Biochemist: A lysine on one of the target's helices forms salt bridges with two antibody aspartates at once. The target is a plasmid stabilization system protein from Flavobacteriaceae, and the binder is an antibody Fv.

Target sequence: MRYKIELSQEAQIELDVNLCFFRAQDLELSKEFLEGFKRCLTFLATNPELFQKRYKEIRIVHFEEFKYSIHYVIHDKSVKILRILHQKQWY

Starting binder: VH: QVQLQQWGAGLLKPSETLSLTCAVYGGSFSGYLWSWIRQPPGKGLEWIGEISASGSTNYNPSLKSRVTMSVDTSKNQFSLKVSSVTAADTAVYFCARKFIISLYMDVWGKGTTVTVSS VL: QSVLTQPPSASGTPGQRVSISCSGSSSNVFSNDVWWYQQLPGTAPKLLIFIDFARPSGVPDRFSGSKSGTSASLAISGLRSEDEADYYCAAWDDSDDAVVFGTGTKVTVL

Folding the sequences together gives this model.
Amino acid sequence: MRYKIELSQEAQIELDVNLCFFRAQDLELSKEFLEGFKRCLTFLATNPELFQKRYKEIRIVHFEEFKYSIHYVIHDKSVKILRILHQKQWY
Amino acid sequence: QVQLQQWGAGLLKPSETLSLTCAVYGGSFSGYLWSWIRQPPGKGLEWIGEISASGSTNYNPSLKSRVTMSVDTSKNQFSLKVSSVTAADTAVYFCARKFIISLYMDVWGKGTTVTVSS
Amino acid sequence: QSVLTQPPSASGTPGQRVSISCSGSSSNVFSNDVWWYQQLPGTAPKLLIFIDFARPSGVPDRFSGSKSGTSASLAISGLRSEDEADYYCAAWDDSDDAVVFGTGTKVTVL
């Protein structure tokens, strides 16, 4: 991988909250959310500049199968995951 | 921010019951699993088991017959008991917060040394 | 009981890259996330890597993780004297319904 991935404390908490939310509906749905998140991070590790800046230095990538977005910044050779937000919260 | 403080008896005789308690500060007690892990002197880590805020437990199969965990949600505390201890139970015992779905442990207590005398 | 196999030791000089392997099975490393823990002498383990490759907040970027099949790896680039510690991989094991730890690797900085 070209870029190293770091999660903010807020993103770590949001990941767990969303995993718990989906587990309450279906354990398999929770696993799919986690795998979707990991796919996004794997893509960002190689192609983080593909998505243009949206506000300040912050960029956004969307999950494939969930209405969620990952808000991140690029700093040196690291991608820092700032937020994991439901699209209805901001869009 | 979340901190775990643990305590309990450090010196036991063979056949006694080990009893340890861990208190959770600065965070939510519900919504997580609460684990115990041990490490014999000079050895690796062994997961003992976990308990939810509702009291639901899952124990390492190798220890299950001797292990009991409990919670006191009014105090944000969880406890470990290991019955019929022997010298093989001599270890440092850690409590930890564990995520329910992603399953990793992110916050650990500082450890409690338990010695079982001969 | 399932266990994840690690080399007992690894060493390097300051500035070098050190890699630590973690060999598991289909019921743990292949099917589930791998975590890495650093344990400095006399302290509790500290999470370094979760979800196979991601760093939690506060972990230096010289630590990285990867996974392929039933094997995982932790790499330390730009090795420093403060990296001298024991390192453990860990994963959930579906067969045992338990967390399994690796055997541990002592990293020495020469």
């Amino acid at each position: 991988m070209r870029y190293k991935i770091e999660l903010s404390q807020e993103a770590q908490i949001e990941l767990d909250v969303n995993l718990c939310f989906f587990r309450a509906q279906d354990l398999e749905l929770s696993k799919e959310f986690l795998e979707g998140f990991k796919r996004c991070l794997t893509f960002l590790a190689t192609n983080p500049e593909l998505f243009q800046k949206r506000y300040k230095e912050i960029r956004i990538v969307h999950f494939e199968e969930f209405k969620y977005s990952i808000h991140y910044v690029i700093h040196d050779k690291s991608v820092k995951i700032l937020r994991i937000l439901h699209q209805k919260q901001w869009y | 921010q979340v901190q775990l403080q643990q305590w309990g008896a450090g010196l036991l005789k063979p056949s006694e019951t080990l009893s340890l308690t861990c208190a959770v500060y600065g965070g939510s007690f519900s919504g997580y699993l609460w684990s115990w892990i041990r490490q014999p002197p000079g050895k690796g880590l062994e997961w003992i088991g976990e308990i939810s805020a509702s009291g639901s437990t899952n124990y390492n199969p190798s220890l299950k017959s001797r292990v009991t965990m409990s919670v006191d949600t009014s105090k944000n505390q969880f406890s470990l008991k290991v019955s019929s201890v022997t010298a093989a139970d001599t270890a440092v015992y850690f409590c930890a917060r564990k995520f329910i779905i992603s399953l990793y442990m992110d916050v650990w207590g500082k450890g409690t040394t338990v010695t079982v005398s001969s | 009981q399932s266990v994840l196999t690690q080399p007992p030791s690894a060493s390097g000089t300051p500035g070098q890259r050190v890699s630590i392997s973690c060999s598991g099975s289909s019921s743990n490393v292949f099917s589930n996330d791998v975590w890495w823990y650093q344990q400095l002498p006399g302290t509790a383990p500290k999470l370094l890597i979760f979800i196979d490759f991601a760093r939690p907040s506060g972990v230096p970027d010289r630590f990285s993780g990867s996974k392929s099949g039933t094997s995982a790896s932790l790499a330390i680039s730009g090795l420093r004297s403060e990296d001298e510690a024991d390192y453990y991989c860990a994963a959930w094991d579906d067969s045992d319904d338990a967390v399994v730890f690796g055997t541990g690797t002592k990293v020495t900085v020469l």

Structural biologist: The structures and binding outcomes here are all computed, with nothing measured. Numbering runs sequentially along each chain rather than following an antibody scheme.

Biochemist: Is light-chain Phe50Arg + Asp52Gln + Phe53Leu + Ala54Val worth it? Phe50 rests on target Leu7 and Gln12, Asp52 pairs with target Lys38, Phe53 covers target Met1, Ile5, Lys38 and Leu41, and Ala54 grazes target Ile5 and Leu7.

Structural biologist: Probably not; predicted binding falls sharply. The variant cannot be placed reliably, so its contacts are unknown. Losing two aromatic rings and a salt bridge together may be too much.

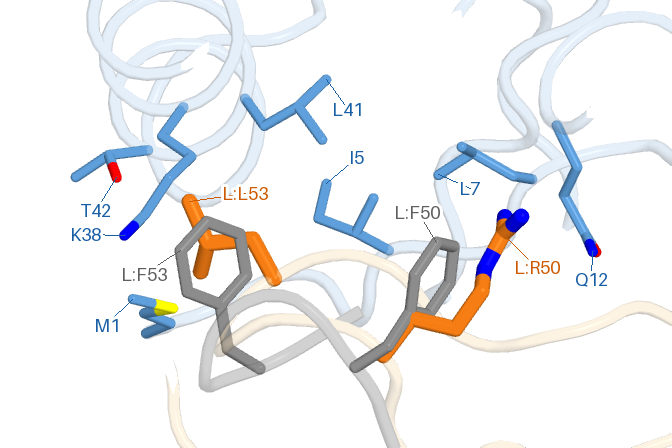
Light-chain Phe53Leu + Phe50Arg overlaid on the starting pose, with old side chains gray, new ones orange, and target residues, including Ile5, Leu7 and Leu41, blue. Only one of the repeated predictions is pictured each time, with dashes for its possible hydrogen bonds; the discussion ignores those that don't recur across predictions.

Biochemist: Light-chain Arg55 makes backbone hydrogen bonds with target Ile5 and Leu7, a salt bridge with Glu6 and a hydrogen bond to Ser78. Before I order Arg55Ser, does it hurt?

Structural biologist: No, it is predicted to help greatly, and becomes the current lead. Serine keeps the backbone bonds and trades the other contacts for a hydrogen bond to target Lys4. A small side chain probably lets this loop settle against the target's strand.

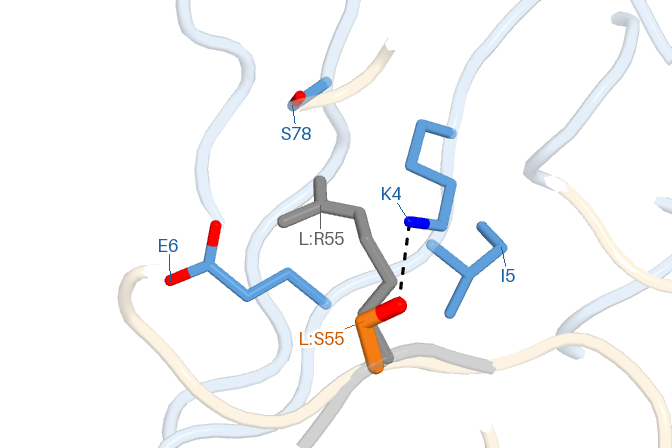
Light-chain Arg55Ser beside target Lys4, Ile5, Glu6 and Ser78.

Biochemist: Heavy-chain Arg97 grazes target Gln9, and heavy-chain Ser102 hydrogen-bonds to target Asp16. Is Arg97Asn + Ser102Thr expected to be a stronger binder?

Structural biologist: Yes, stronger in the prediction, and both replacements carry forward. Asparagine makes no lasting contact, while threonine keeps the bonds to Asp16. Its extra methyl may steady the loop, though neither replacement can take sole credit.

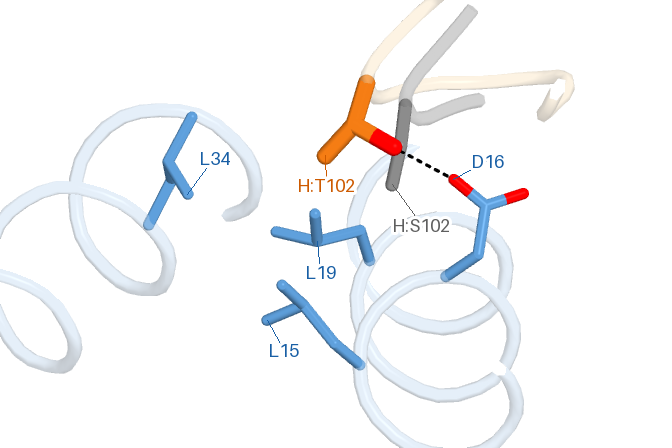
Heavy-chain Ser102Thr near target Leu15, Asp16 and Leu19.

Biochemist: Heavy-chain Tyr32 just brushes target Ile13. Which is predicted to bind more tightly, Tyr32Phe or the current lead?

Structural biologist: Neither; they are modelled as equivalent, so tyrosine stays. Phenylalanine finds no stable contact here, and the hydroxyl seems to contribute little.

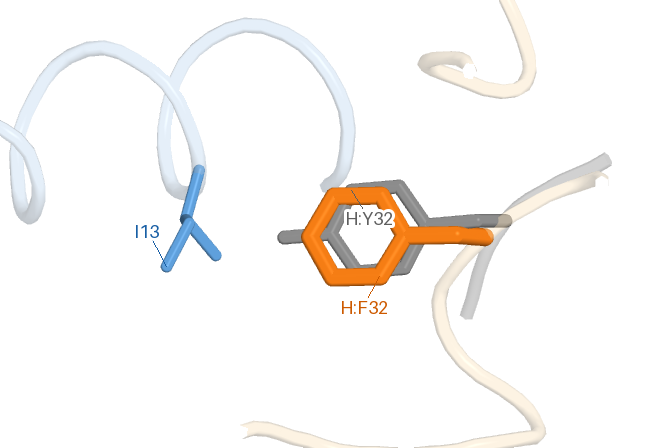
Heavy-chain Tyr32Phe beside target Ile13.

Biochemist: Does heavy-chain Phe99Leu + Ile100Tyr with light-chain Ala54Val + Ser55Arg leave predicted binding unchanged? On the target, Phe99 covers Gln12, Ile13 and Asp16, Ile100's backbone bonds to Asp16, Ala54 meets Ile5, and Ser55 holds Lys4, Ile5 and Leu7.

Structural biologist: No, modelled binding goes down, and the pose shifts. Leucine hardly reaches target Asp16, tyrosine lies against Arg23, valine adds Leu7 and Leu41, and arginine regains Glu6. The returning arginine is a likely contributor, given how it compares with serine alone.

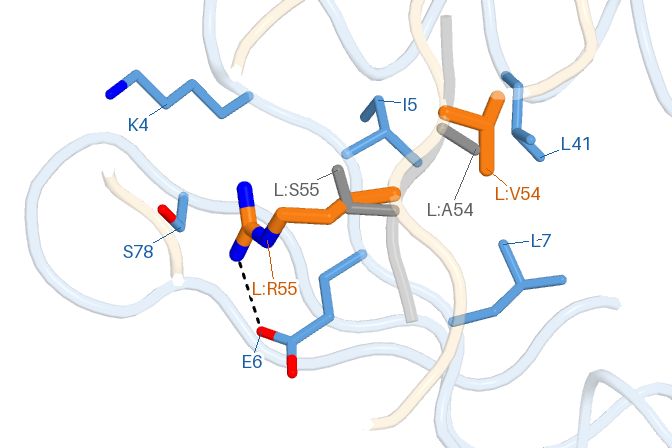
Light-chain Ser55Arg + Ala54Val with target Ile5, Glu6, Leu7 and Leu41.

Biochemist: Is heavy-chain Ile100Phe + light-chain Phe53Ile worthwhile? The isoleucine's backbone bonds to target Asp16, and the existing ring sits on target Met1, Ile5 and Leu41.

Structural biologist: Probably not; binding is predicted to fall. The backbone bond survives, but light-chain Ile53 retains only target Leu41, perhaps because it cannot span that hydrophobic patch.

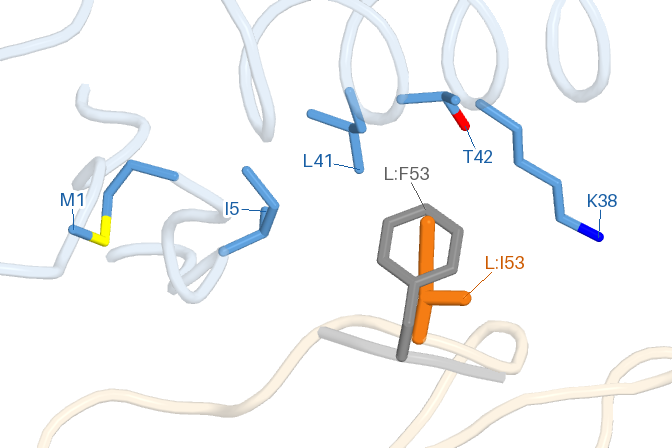
Light-chain Phe53Ile near target Met1, Ile5 and Leu41.

Biochemist: Light-chain Ser55 pairs with the target's strand, and light-chain Pro56 skims target Glu6, Leu7 and Gln12. Would Ser55Tyr + Pro56Asn hurt?

Structural biologist: Yes, predicted binding suffers badly. Tyrosine lies along target Lys4, Ile5 and Glu6, and asparagine bonds to Gln12. Those gains don't explain the drop; added bulk or the loss of proline's rigidity might.

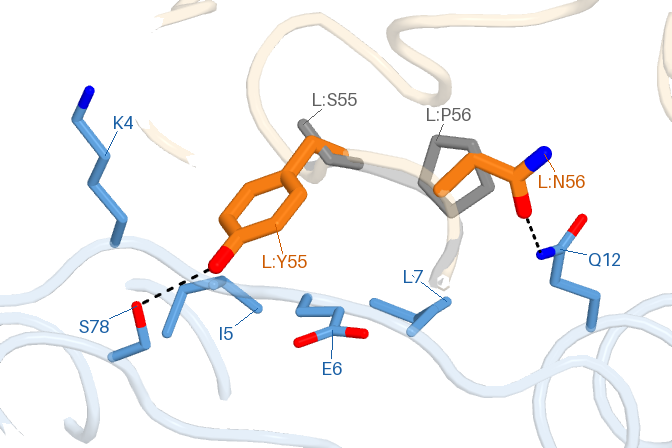
Light-chain Ser55Tyr + Pro56Asn with target Lys4, Ile5, Glu6 and Gln12.

Biochemist: Light-chain Phe53 still covers target Met1, Ile5 and Leu41. Is Phe53Tyr expected to be stronger?

Structural biologist: No, it is predicted to be much weaker. Only the Leu41 contact remains, and light-chain Asp52 loses its salt bridge to target Lys38. The hydroxyl probably fits poorly in this greasy patch and displaces the loop.

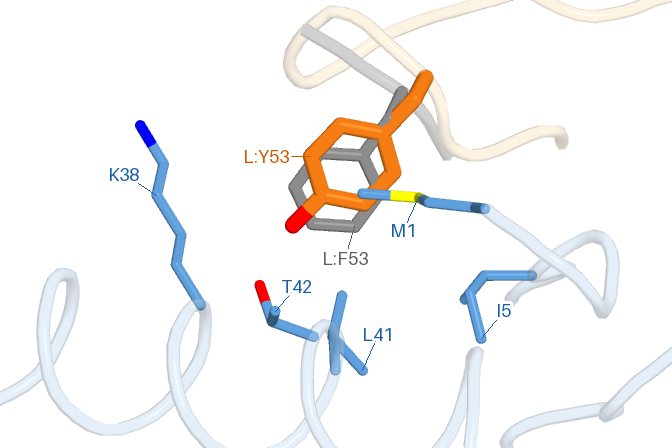
Light-chain Phe53Tyr beside target Ile5, Lys38 and Leu41.

Biochemist: Which is expected to bind more tightly, the current lead or heavy-chain Tyr32Phe + Asn97Arg + Leu103Arg with light-chain Ile51Leu? Tyr32 brushes target Ile13, Asn97 and Leu103 have no regular partner, and Ile51 leans on target Phe37.

Structural biologist: The variant, by prediction, and it becomes the current lead. Light-chain Leu51 meets target Leu15. Heavy-chain Phe32 rests on target Ile13, heavy-chain Arg97 bonds to target Gln9, and heavy-chain Arg103 stays free. A closer fit along that helix may explain the gain, but the contributions cannot be separated.

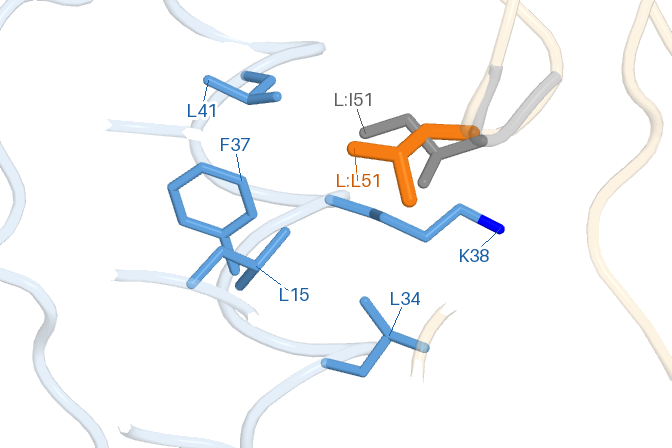
Light-chain Ile51Leu among target Leu15, Leu34 and Phe37.

Biochemist: Does heavy-chain Ile101Leu with light-chain Leu51His + Asp52Gln + Ser55Phe leave predicted binding unchanged? Ile101 contacts target Asp16, Leu19, Cys20 and Arg23; the light-chain residues hold target Leu15, Lys38 and the strand, respectively.

Structural biologist: No, computed binding drops steeply. The new leucine keeps most contacts, but histidine leaves target Leu15 for Lys38, glutamine loses the salt bridge, and phenylalanine presses on target Lys4. The light-chain replacements seem the likelier cause.

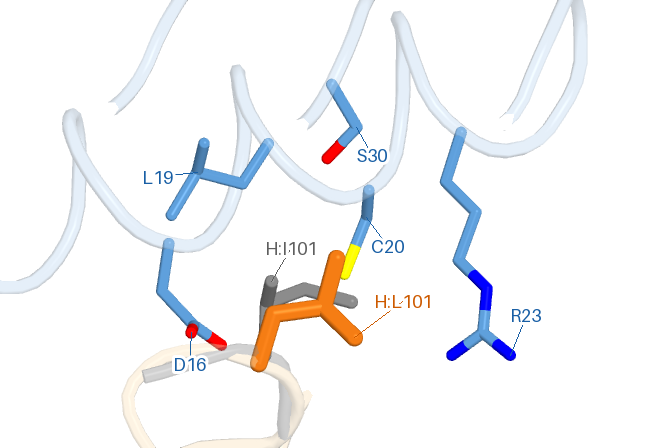
Heavy-chain Ile101Leu with target Asp16, Leu19, Cys20 and Arg23.

Biochemist: Is heavy-chain Ile101Ala + Arg103His with light-chain Val29Ile + Phe30Gly worth it? Only Ile101 consistently touches the target, along the helix from Asp16 to Arg23.

Structural biologist: Not for binding; no change is expected, so the current lead stays. Alanine keeps target Leu19 and the backbone bond to Asp16, and the others remain uninvolved. The backbone may matter more than side-chain size here.

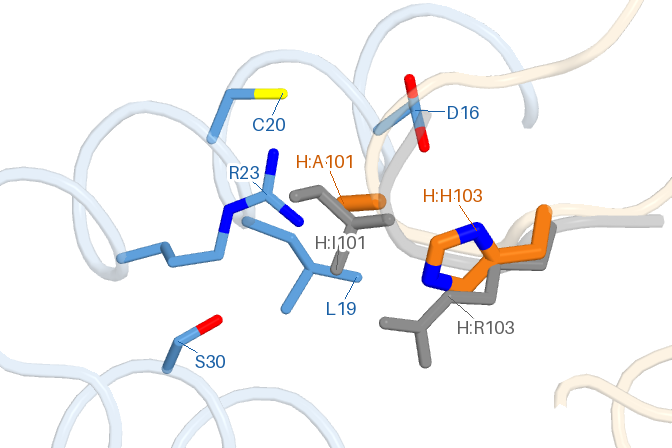
Heavy-chain Ile101Ala + Arg103His with target Asp16, Leu19 and Arg23.

Biochemist: Before I order heavy-chain Phe99Met + Ile100Tyr + Ile101Ala + Arg103Tyr, does it hurt? The first three line the target's helix from Gln12 to Arg23, while the last is free.

Structural biologist: No, it is predicted to be neutral, and isn't kept. Methionine holds target Ile13 and Asp16, heavy-chain Tyr100 keeps target Cys20, and heavy-chain Tyr103 grazes target Arg23. The backbone bonds to Asp16 persist, which probably explains the tolerance.

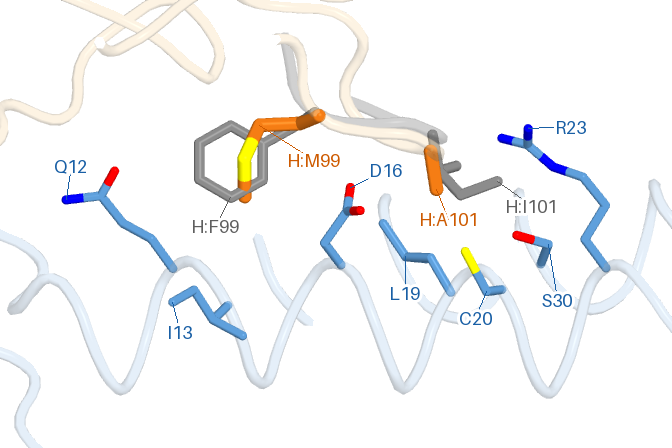
Heavy-chain Ile101Ala + Phe99Met near target Ile13, Asp16 and Leu19.

Biochemist: Light-chain Ala54 only skims target Ile5 and Leu7. Is Ala54Phe modelled as stronger?

Structural biologist: No, far weaker in the prediction. The ring reaches target Ile5, Leu7 and Leu41, but light-chain Asp52 loses its bridge to target Lys38, and light-chain Phe53 loses target Ile5. It seems to crowd out its neighbours.

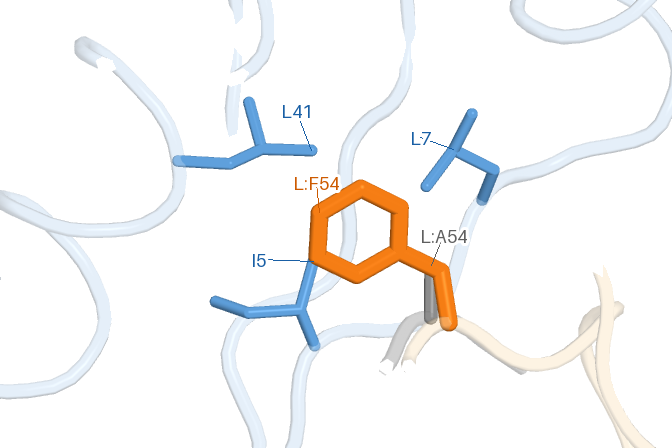
Light-chain Ala54Phe beside target Ile5, Leu7 and Leu41.

Biochemist: Compare heavy-chain Phe99Met + light-chain Asp97Arg with the current lead: which is expected to be tighter? Phe99 covers target Gln12, Ile13 and Asp16; Asp97 has no stable contact.

Structural biologist: Neither; predicted binding is equivalent, so nothing carries forward. Methionine retains target Ile13 and Asp16, apparently standing in for the ring, and arginine finds no partner.

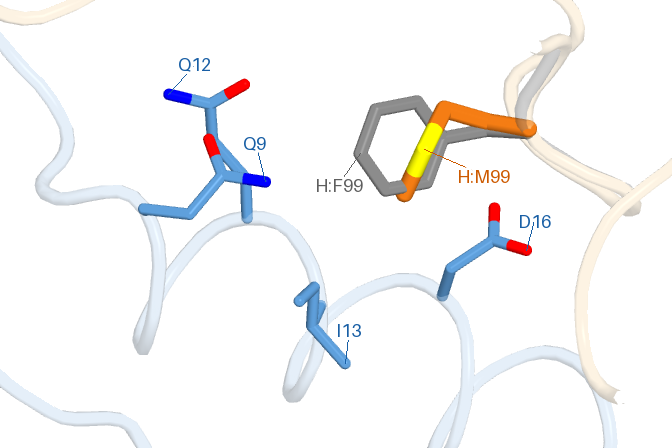
Heavy-chain Phe99Met with target Gln12, Ile13 and Asp16.

Biochemist: Does heavy-chain Tyr104Asp with light-chain Phe50Gly + Leu51Ile + Asp52Thr leave modelled binding unchanged? Tyr104 bonds to target Gln12, Phe50 covers target Leu7 and Gln12, Leu51 meets target Leu15, and Asp52 pairs with target Lys38.

Structural biologist: No, expected binding declines. The new aspartate still bonds to Gln12, but glycine contacts nothing, isoleucine only skims the surface, and threonine rests on target Phe37 and Lys38 without a charge. Lost packing and the missing salt bridge plausibly both count.

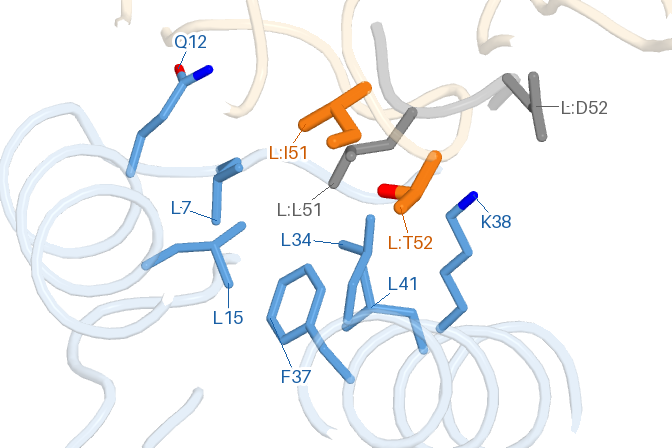
Light-chain Leu51Ile + Asp52Thr near target Leu15, Phe37 and Lys38.

Biochemist: Is heavy-chain Phe32Tyr + light-chain Leu51Asp worthwhile? The present residues sit against target Ile13 and Leu15, respectively.

Structural biologist: Probably not; a large loss is predicted. Both contacts loosen. Since tyrosine and phenylalanine look equivalent in the earlier single replacement, the likelier cause is aspartate's charge beside hydrophobic target Leu15 and Phe37.

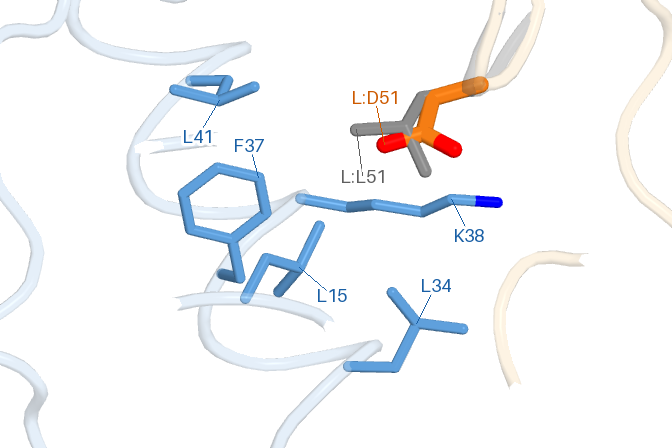
Light-chain Leu51Asp among target Leu15, Phe37 and Lys38.

Biochemist: Heavy-chain Asp106 lightly touches target Gln9 and Gln12. Before Asp106Thr goes on the order sheet, does it hurt?

Structural biologist: No, it is essentially neutral in the prediction, and isn't kept. Threonine just brushes target Gln12, suggesting a peripheral position.

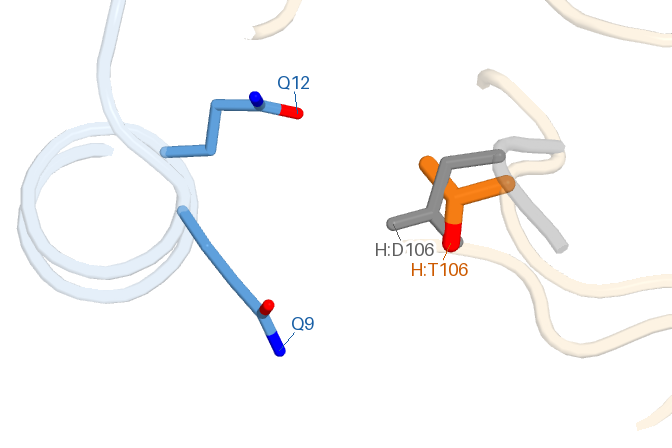
Heavy-chain Asp106Thr beside target Gln9 and Gln12.

Biochemist: Which design ranks highest overall?

Structural biologist: The one with heavy-chain Tyr32Phe + Ser102Thr + Leu103Arg and light-chain Ile51Leu + Arg55Ser. Its interface is confidently modelled, and it is predicted to bind far better than the start.

Its sequence: VH: QVQLQQWGAGLLKPSETLSLTCAVYGGSFSGFLWSWIRQPPGKGLEWIGEISASGSTNYNPSLKSRVTMSVDTSKNQFSLKVSSVTAADTAVYFCARKFIITRYMDVWGKGTTVTVSS VL: QSVLTQPPSASGTPGQRVSISCSGSSSNVFSNDVWWYQQLPGTAPKLLIFLDFASPSGVPDRFSGSKSGTSASLAISGLRSEDEADYYCAAWDDSDDAVVFGTGTKVTVL

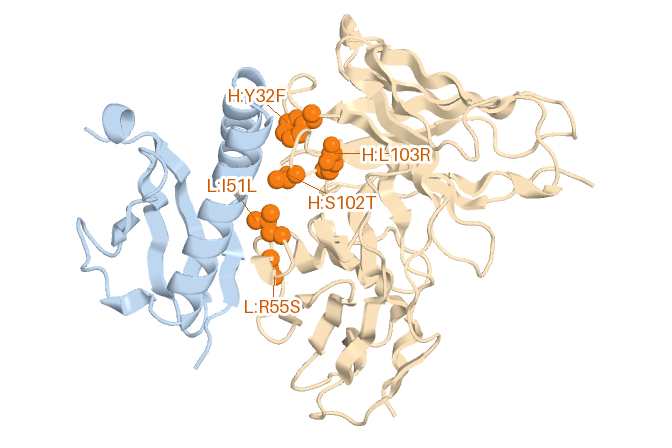
The whole final complex, with the target pale blue, the binder pale orange, and side chains that differ from the start as orange spheres.

Biochemist: So what does this target want from a binder?

Structural biologist: Along the target's strand, the predictions favor backbone pairing with Ile5 and Leu7, with small residues at light-chain 54 and 55. Nearby, they favor hydrophobic side chains: light-chain Phe50 on target Leu7, light-chain Leu51 on target Leu15, and light-chain Phe53 on target Ile5 and Leu41. Light-chain Asp33 and Asp52 complement target Lys38.

On the helix, they favor keeping the backbone of heavy-chain 100 to 102 bonded to target Asp16, joined by the hydroxyl of heavy-chain Thr102. Side chains at heavy-chain 99 to 101 and 103 have some latitude. The things to avoid are bulk at light-chain 54 or 55, a hydroxyl on the ring at 53 and, less certainly, a charge at 51 or loss of the acid at 52.